Interviewer: The target is an OmpA-like domain-containing protein from Epilithonimonas hispanica: MEETTCGKPINLKNIHYDLDKYFIREDAKAELNKMVQFMKDNPNVKVELSSHTDSRASDDYNKILSQNRANAAVDYLVSKGIDKARLKPVGYGETQLLNKCSNDVNCNEQQHQINRRTEMKVICP

The starting nanobody, numbered sequentially, is: QVQLVESGGGLVQPGRSLRLSCAASGYISSSDVMAWYRQAPGKQRELVASILTGYEAVYADSVKGRFTISRDNGKNTVYLQMNSLKPEDTAVYYCNVFLKGYWGQGTQVTVSS

Modelled complex:
């Protein structure tokens, strides 16, 4: 695991979704299993698991899609023995872009892909 | 393979309530996300609400606080309780497994004074 500081998001880089899907792919499970081990090794931490989209679909669609992606990831961690009360799934949709690629800005696919991400954040006590 | 049939639509005055039902024939997993969509005349179909068993329902901003999605896995049925209806809610309402690509006839909701 990367060094963790409460309140600071860590990008889970190996979590990929098929277009317009929310199911956890097999290749994403390796990254989530590291998170399972981290939380088992640190039994007092609570974690927000968040999903983010780029800006190219409607705000409501992206909010619902990202929330269901976060829900699916949390459900996987629960299936591996993590207490659901320690996990907060949050879909941010397009509300926390990492660059200037908001609605109505022409950006290329690589710039949009920066925003399509899943993050882990240890919740500050 | 699964057939979803919407019902409960009708003509109502603004401020009134309707409850839509979505009956499924065939198997739907508790791990499937169920959703309600709507399409007003001349507009694109939009996602209104979704529910995954065990997790909080998610709503479009335009209906949050007024609509409630619920699911009875034992009856293979999904509901949409629509309170404080507005003329802007007028549309054909569809249920579906979230992100599936087929559509039935839906149920018409008309909110008119």
């Amino acid at each position: 695991m990367e060094e963790t500081t409460c309140g600071k998001p860590i990008n889970l880089k190996n979590i990929h979704y098929d277009l317009d899907k929310y199911f956890i792919r097999e290749d994403a499970k390796a990254e989530l299993n590291k998170m399972v081990q981290f939380m088992k090794d640190n039994p007092n931490v609570k974690v927000e698991l968040s999903s983010h989209t780029d800006s190219r679909a409607s705000d409501d669609y992206n909010k619902i899609l990202s929330q269901n992606r976060a829900n699916a990831a949390v459900d996987y961690l629960v299936s591996k023995g993590i207490d659901k009360a320690r996990l907060k799934p949050v879909g941010y949709g397009e509300t926390q872009l990492l660059n200037k690629c908001s609605n109505d800005v022409n950006c290329n696919e690589q710039q949009h892909q920066i925003n399509r991400r899943t993050e882990m954040k240890v919740i500050c006590p | 393979q699964v057939q979803l049939v919407e019902s409960g639509g009708g003509l109502v005055q603004p401020g009134r309530s309707l409850r839509l039902s979505c009956a499924a024939s065939g198997y739907i997993s508790s791990s499937d996300v169920m959703a309600w969509y709507r399409q007003a005349p001349g507009k694109q179909r939009e996602l209104v609400a979704s529910i995954l068993t065990g997790y909080e329902a998610v709503y479009a901003d335009s209906v949050k606080g007024r609509f409630t999605i619920s699911r009875d896995n034992g009856k293979n049925t999904v509901y949409l309780q629509m309170n404080s209806l507005k003329p802007e809610d007028t549309a054909v309402y569809y249920c579906n497994v979230f992100l599936k690509g087929y559509w039935g006839q839906g149920t018409q909701v008309t909110v008119s004074s």

Designer: Every structure and outcome here is a computed prediction, with no experimental confirmation.

Interviewer: L to F at position 52, in the binder's CDR2: keep or toss, binding-wise?

Designer: Keep; predicted binding improves greatly. L52 rests only against the target's N71, while F52 also covers A72 and D75 on the same helix. The broad, flat ring probably buries surface that leucine leaves exposed. This candidate becomes the parent.

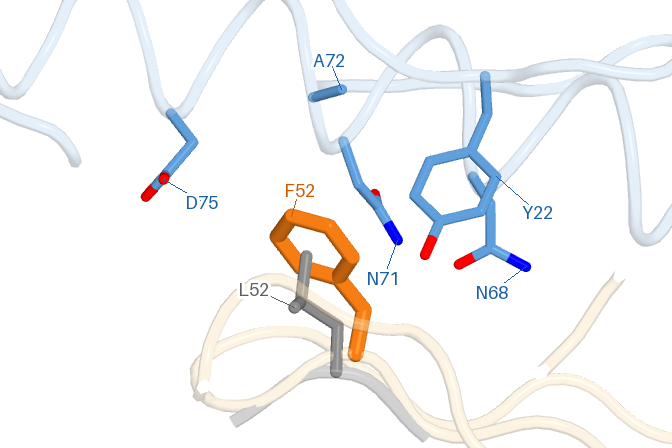
L to F at position 52, with the old side chain gray, the new one orange, and target residues including N71, A72 and D75 blue. Here and below, any dashes link polar atoms that lie close in one sampled model; a bond that most other predictions lack is treated as absent in the text.

Interviewer: If we swap S to T at position 50, F to S at 52 and L to I at 99, does the binder hold on any differently?

Designer: Yes, it is predicted to lose much of its hold. T50 keeps the hydrogen bond to the target's N68 and adds contact with I64, while I99 in CDR3 adds the target's Y22. But S52 only grazes N71. Losing the ring is the likeliest cause, though the swaps aren't separated.

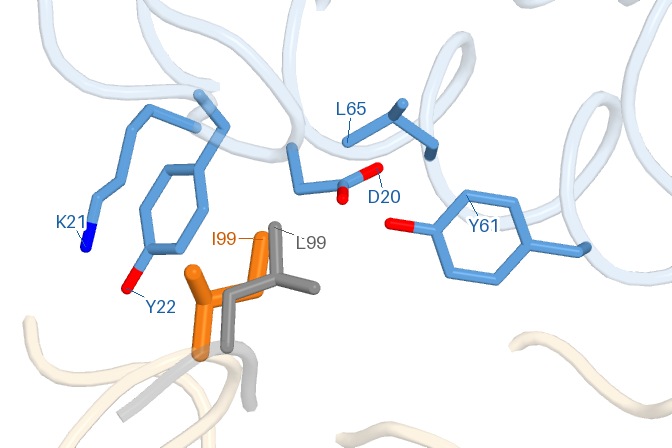
L to I at position 99, near the target's D20, K21 and Y22.

Interviewer: Tighter or looser binding after V to T at position 58?

Designer: Much looser, in the model. V58 in CDR2 lies against the target's I64 and Q67; threonine keeps only Q67. The two side chains are similar in size, so the cost probably comes from putting a hydroxyl where a methyl suits the nonpolar I64.

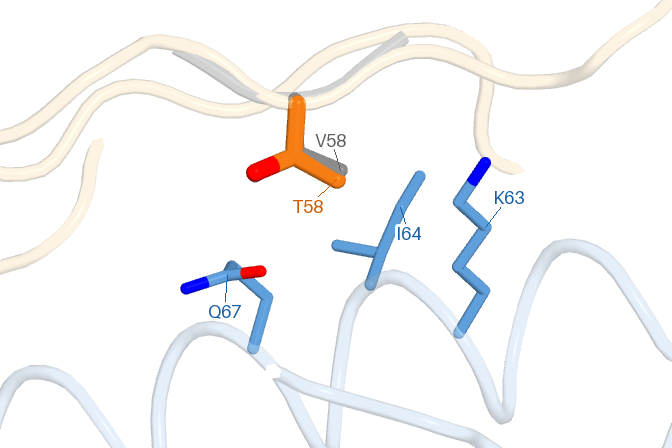
V to T at position 58, near the target's K63, I64 and Q67.

Interviewer: Estimate whether S to N at position 31 improves, impairs or maintains binding.

Designer: It likely maintains predicted binding. S31 in CDR1 makes a backbone hydrogen bond to the target's Y22, whereas N31 only brushes Y22 and D75. That bond seems dispensable. The parent stays.

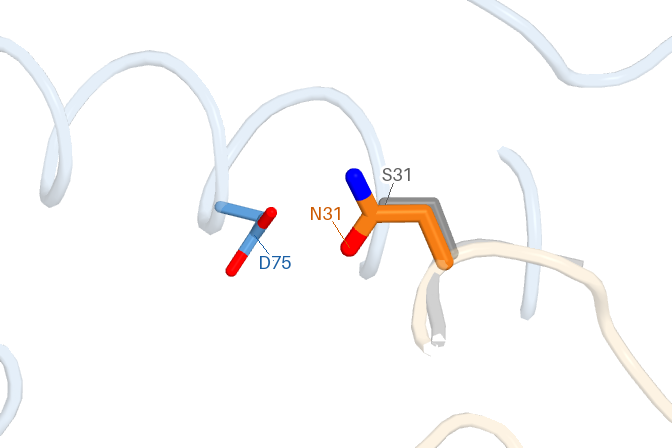
S to N at position 31, near the target's D75.

Interviewer: I'm deciding whether to order the variant with V to S at position 33. Does it bind better or worse than the parent?

Designer: Worse; predicted binding drops. This CDR1 residue keeps its contact and backbone hydrogen bond with the target's Y22, but trades packing against N68 for a hydrogen bond. A bond that must compete with water may not repay the lost nonpolar bulk.

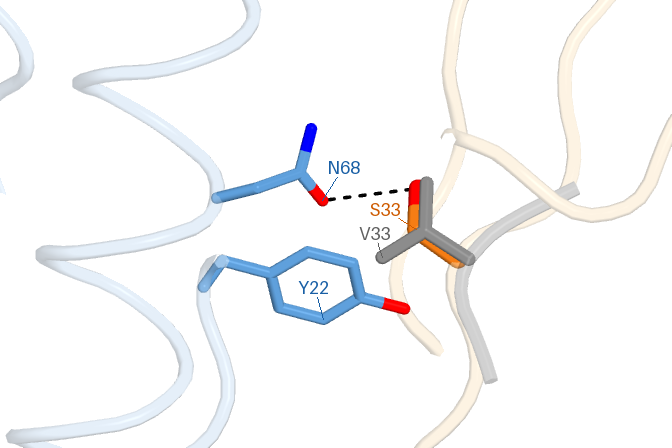
V to S at position 33, near the target's Y22 and N68.

Interviewer: S to R at position 31, L to S at 99 and G to D at 101: keep or toss?

Designer: Keep; predicted binding improves. R31 gives up the backbone bond to the target's Y22 and forms a salt bridge with D75. Where L99 leans on the target's D20 and K21 loop, S99 makes hydrogen bonds to both, through D20's backbone and its own. The binder's D101 has no lasting contact. Polar partners plausibly suit these charged spots, but no single swap can take the credit. All three enter the new parent.

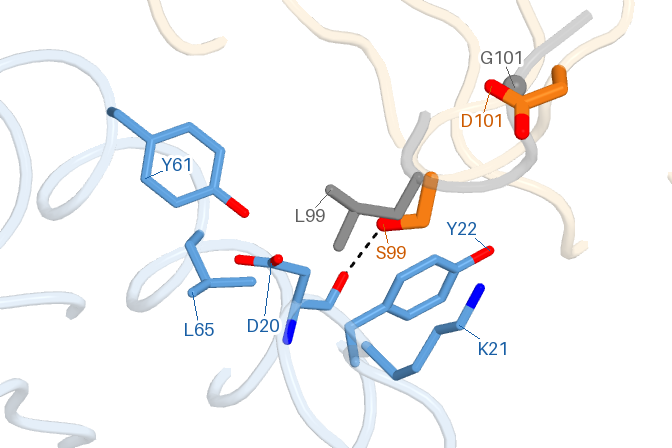
L to S at position 99 and G to D at 101, with the target's D20, K21 and Y22.

Interviewer: With V to F at position 33, Y to S at 55 and V to Y at 58, does the hold change?

Designer: Yes, the predicted hold is far weaker, and the model finds no reliable placement. The parent's Y55, in CDR2, touches the target's N71, V74, D75, K84 and P89 and hydrogen-bonds to D75. Serine could hardly span that patch, and rings replacing the valines may crowd the interface.

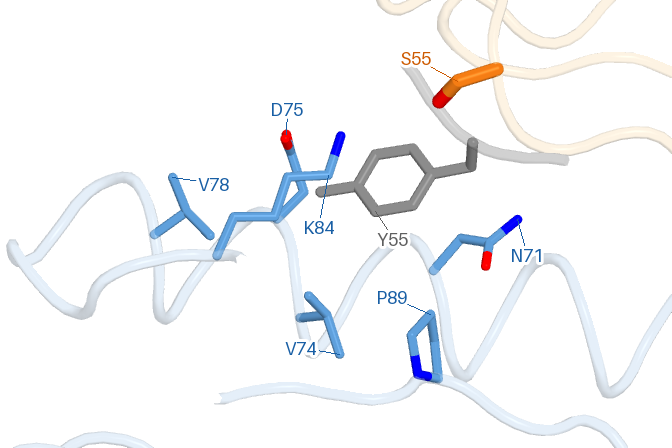
Y to S at position 55, overlaid on the parent's pose near the target's V74, D75, K84 and P89.

Interviewer: Tighter or looser after V to I at position 33, F to M at 52 and V to G at 58?

Designer: Looser, by prediction. I33 preserves valine's contacts, but M52 misses the target's A72, and G58 scarcely reaches I64 where valine meets K63, I64 and Q67. Nearby, the binder's Y59 and D61 lose their hydrogen bond and salt bridge to the target's K63. Thinner packing along the helix may explain the drop.

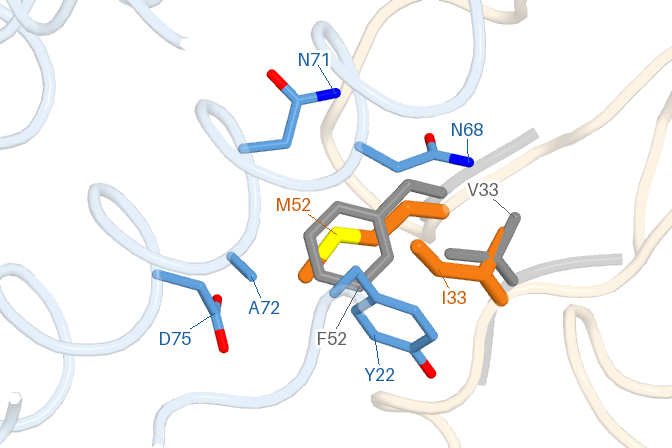
F to M at position 52 and V to I at 33, with the target's Y22, N68, N71, A72 and D75.

Interviewer: Estimate the effect on binding of R to K at position 31, F to L at 52 and T to D at 53.

Designer: They likely impair it severely, the model says. K31 preserves the salt bridge to the target's D75, and position 53 makes no stable contact either way. L52 retreats to N71 alone, reversing the first candidate's gain, so it is the main suspect.

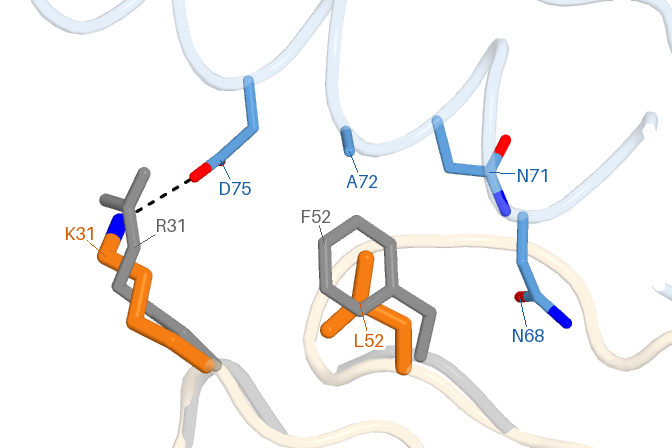
F to L at position 52 and R to K at 31, with the target's N71, A72 and D75.

Interviewer: Suppose I order F to W at position 52, V to L at 58 and F to N at 98. Better or worse than the parent?

Designer: Far worse in predicted binding. W52 adds the target's N68 to phenylalanine's contacts, but L58 loses K63. In CDR3, F98 nestles against the target's Y22, Y61 and L65, a largely nonpolar patch, whereas N98 only skims K21, Y22 and F23. The binder's V33 also loses its bond to Y22, and a new salt bridge from D101 to the target's K21 doesn't rescue the candidate. Vacating that patch may be costly, so tryptophan itself remains unjudged.

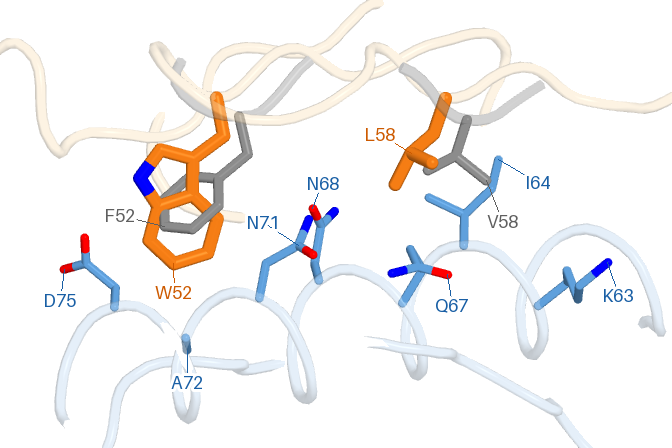
F to W at position 52 and V to L at 58, along the target's I64, Q67, N68, N71 and D75.

Interviewer: Y to N at position 55, E to W at 56 and F to I at 98: keep or toss?

Designer: Toss; predicted binding worsens sharply, with no dependable pose. The parent's E56 hardly meets the target's N71, but Y55 and F98 each cover a broad patch. Removing both rings plausibly takes away two anchors at once.

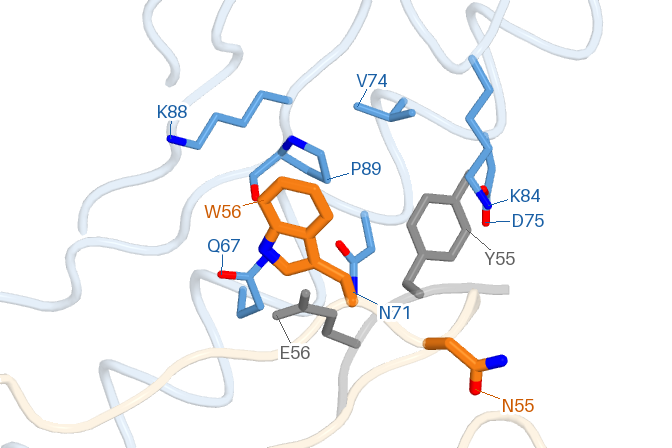
Y to N at position 55 and E to W at 56, near the target's N71, V74, D75 and K84.

Interviewer: If we swap only F to L at position 52, does the binder hold on differently?

Designer: Yes, its modelled hold weakens greatly. Contact with the target's A72 and D75 disappears, leaving N71, and a new touch between the binder's S99 and the target's Y22 doesn't compensate. This isolates the swap: even with R31 and S99 present, leucine can't stand in for the ring.

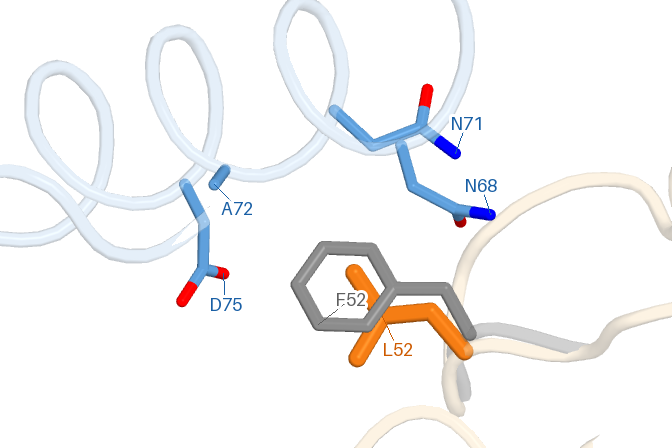
F to L at position 52, near the target's N71, A72 and D75.

Interviewer: Tighter or looser after D to E at position 32, F to I at 52 and G to Y at 54?

Designer: Much looser, as predicted, and the binder can't be placed with confidence. The parent's D32 only grazes the target's Y22, while G54 hydrogen-bonds through its backbone to K84. Tyrosine might crowd that close approach, and isoleucine probably shares leucine's shortcoming, but there are no new contacts to check.

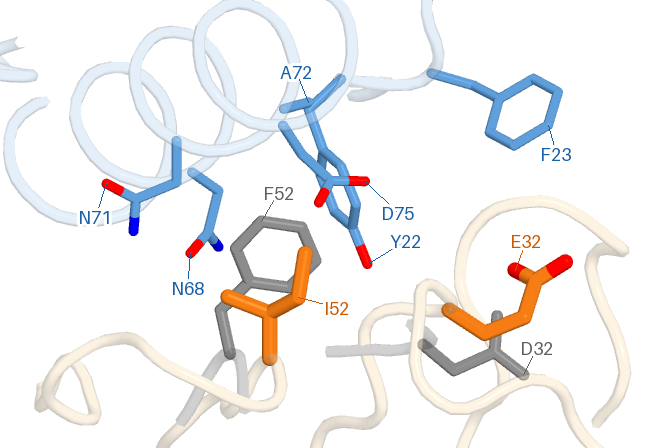
F to I at position 52 and D to E at 32, with the target's Y22, N71, A72 and D75.

Interviewer: What is your estimate for G to S at position 54, Y to R at 55 and Y to A at 59?

Designer: They likely impair predicted binding heavily; no convincing pose emerges. Arginine could in principle pair with the target's D75, but it lacks tyrosine's ring for V74 and P89 and brings positive charge near K84. The binder's G54 and Y59 bond through their backbones, so any effect there may be on local shape.

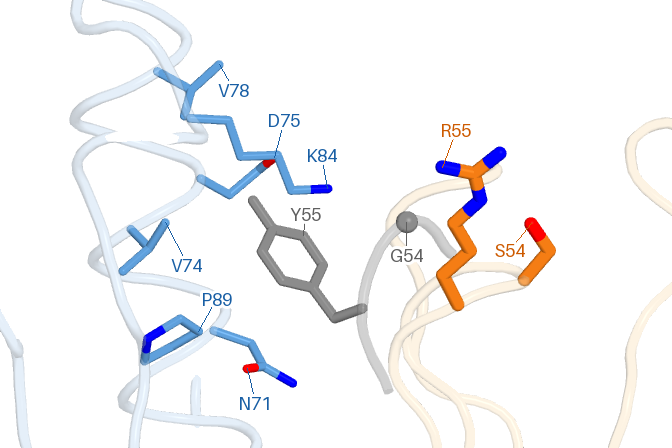
Y to R at position 55 and G to S at 54, overlaid on the parent's pose near the target's V74, D75, K84 and P89.

Interviewer: Before I order F to H at position 52, Y to Q at 55 and Y to E at 59, is that better or worse than the parent?

Designer: Much worse; expected binding falls and the placement is uncertain. Histidine is a smaller, more polar ring, and glutamine can hydrogen-bond but offers no aromatic face. Both may cover the target's helix from N71 to D75 poorly, although the blame can't be divided.

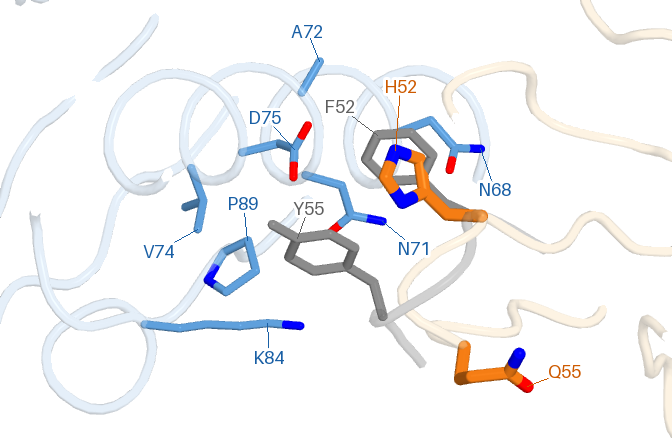
Y to Q at position 55 and F to H at 52, overlaid on the parent's pose near the target's N71, A72, V74 and D75.

Interviewer: D to M at position 32, F to Q at 52 and K to R at 100: keep or toss?

Designer: Toss; computed binding is far poorer. Position 32 still only brushes the target's Y22, and position 100 has no consistent contact. Q52 replaces the ring's packing with a hydrogen bond to N71, while the binder's S50 loses its bond to the target's N68. Here too, a polar link seems a poor substitute for buried surface.

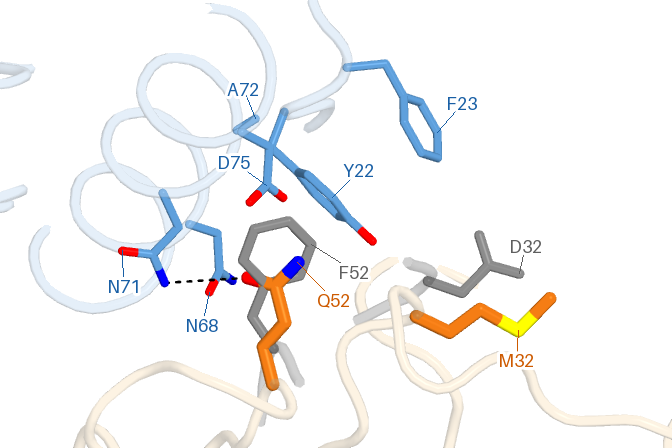
F to Q at position 52 and D to M at 32, with the target's Y22, N68, N71 and D75.

Interviewer: Does the hold change with R to S at position 31, D to N at 32 and F to L at 52?

Designer: Yes, it is predicted to slip badly, with no trustworthy pose. Leucine at 52 is already costly alone, and serine can't make R31's salt bridge. Both withdraw contacts from the target's D75, which may compound the damage.

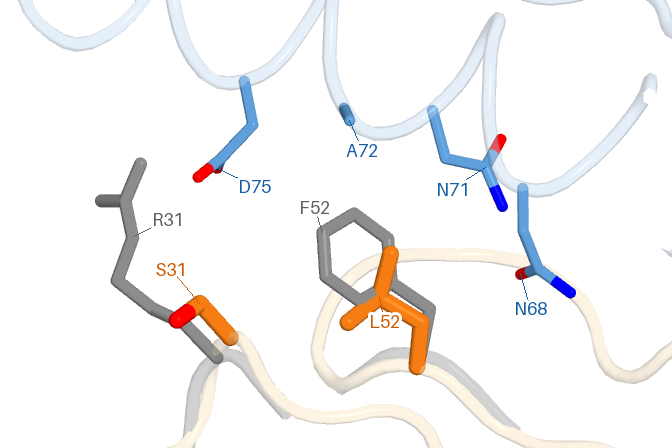
F to L at position 52 and R to S at 31, overlaid on the parent's pose near the target's N71, A72 and D75.

Interviewer: Tighter or looser after F to D at position 52?

Designer: Far looser in the prediction; this swap alone leaves the model without a credible pose. Aspartate removes the ring and would put negative charge beside the target's D75, so lost packing and repulsion probably act together.

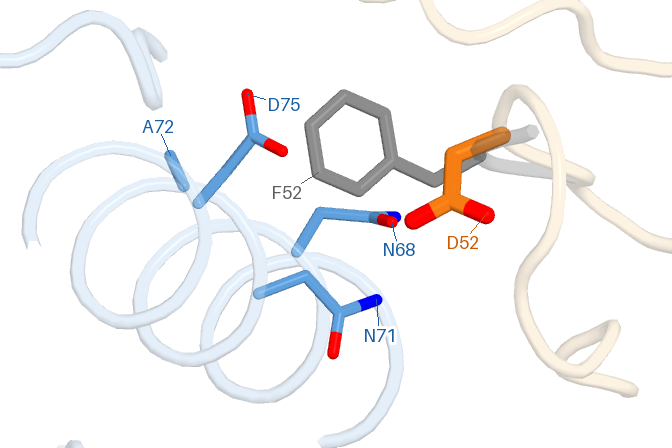
F to D at position 52, overlaid on the parent's pose near the target's N71, A72 and D75.

Interviewer: Estimate the effect of F to V at position 52, Y to L at 55 and Y to W at 59.

Designer: They likely impair modelled binding greatly, again without a settled pose. Valine and leucine are nonpolar but smaller than the rings they replace, and leucine can't supply tyrosine's hydrogen bonding to the target's D75. Being hydrophobic seems insufficient, though W59's part is unknown.

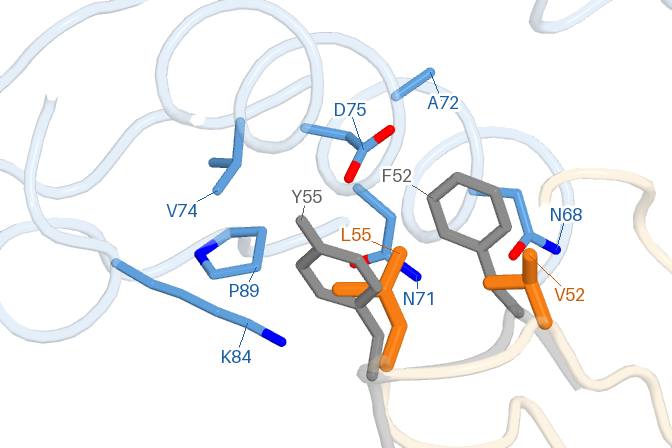
Y to L at position 55 and F to V at 52, overlaid on the parent's pose near the target's N71, V74, D75 and P89.

Interviewer: Which design comes out best overall?

Designer: The one carrying L to F at position 52, S to R at 31, L to S at 99 and G to D at 101. Its predicted binding is far better than the start's, with moderate confidence in the interface.

Its sequence is: QVQLVESGGGLVQPGRSLRLSCAASGYISSRDVMAWYRQAPGKQRELVASIFTGYEAVYADSVKGRFTISRDNGKNTVYLQMNSLKPEDTAVYYCNVFSKDYWGQGTQVTVSS

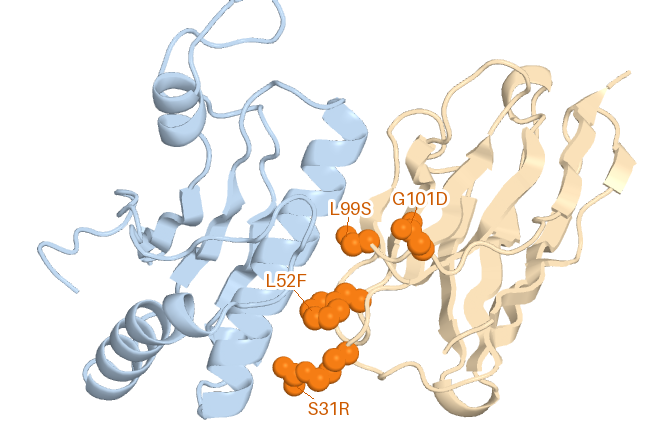
The final complex, with the target pale blue, the binder pale orange, and side chains that differ from the start as orange spheres.

Interviewer: What does this target want from a binder?

Designer: The predictions favor close packing along its helix from D60 to D75, plus a grip on its D20 to Y22 loop. Single swaps give the clearest support to phenylalanine at binder position 52, covering the target's N71, A72 and D75, and to valines at 58, against I64, and 33, against Y22 and N68.

The contacts also favor the binder's Y55 spanning the target's V74, D75, K84 and P89, and F98 on the target's Y22, Y61 and L65, though those rings are only replaced in combinations. The same caution applies to a positive side chain at 31 facing the target's D75, and a small polar one at 99 beside D20 and K21.

The predictions argue against shrinking those rings, placing negative charge at 52, or trading the valines' nonpolar packing for hydroxyl groups.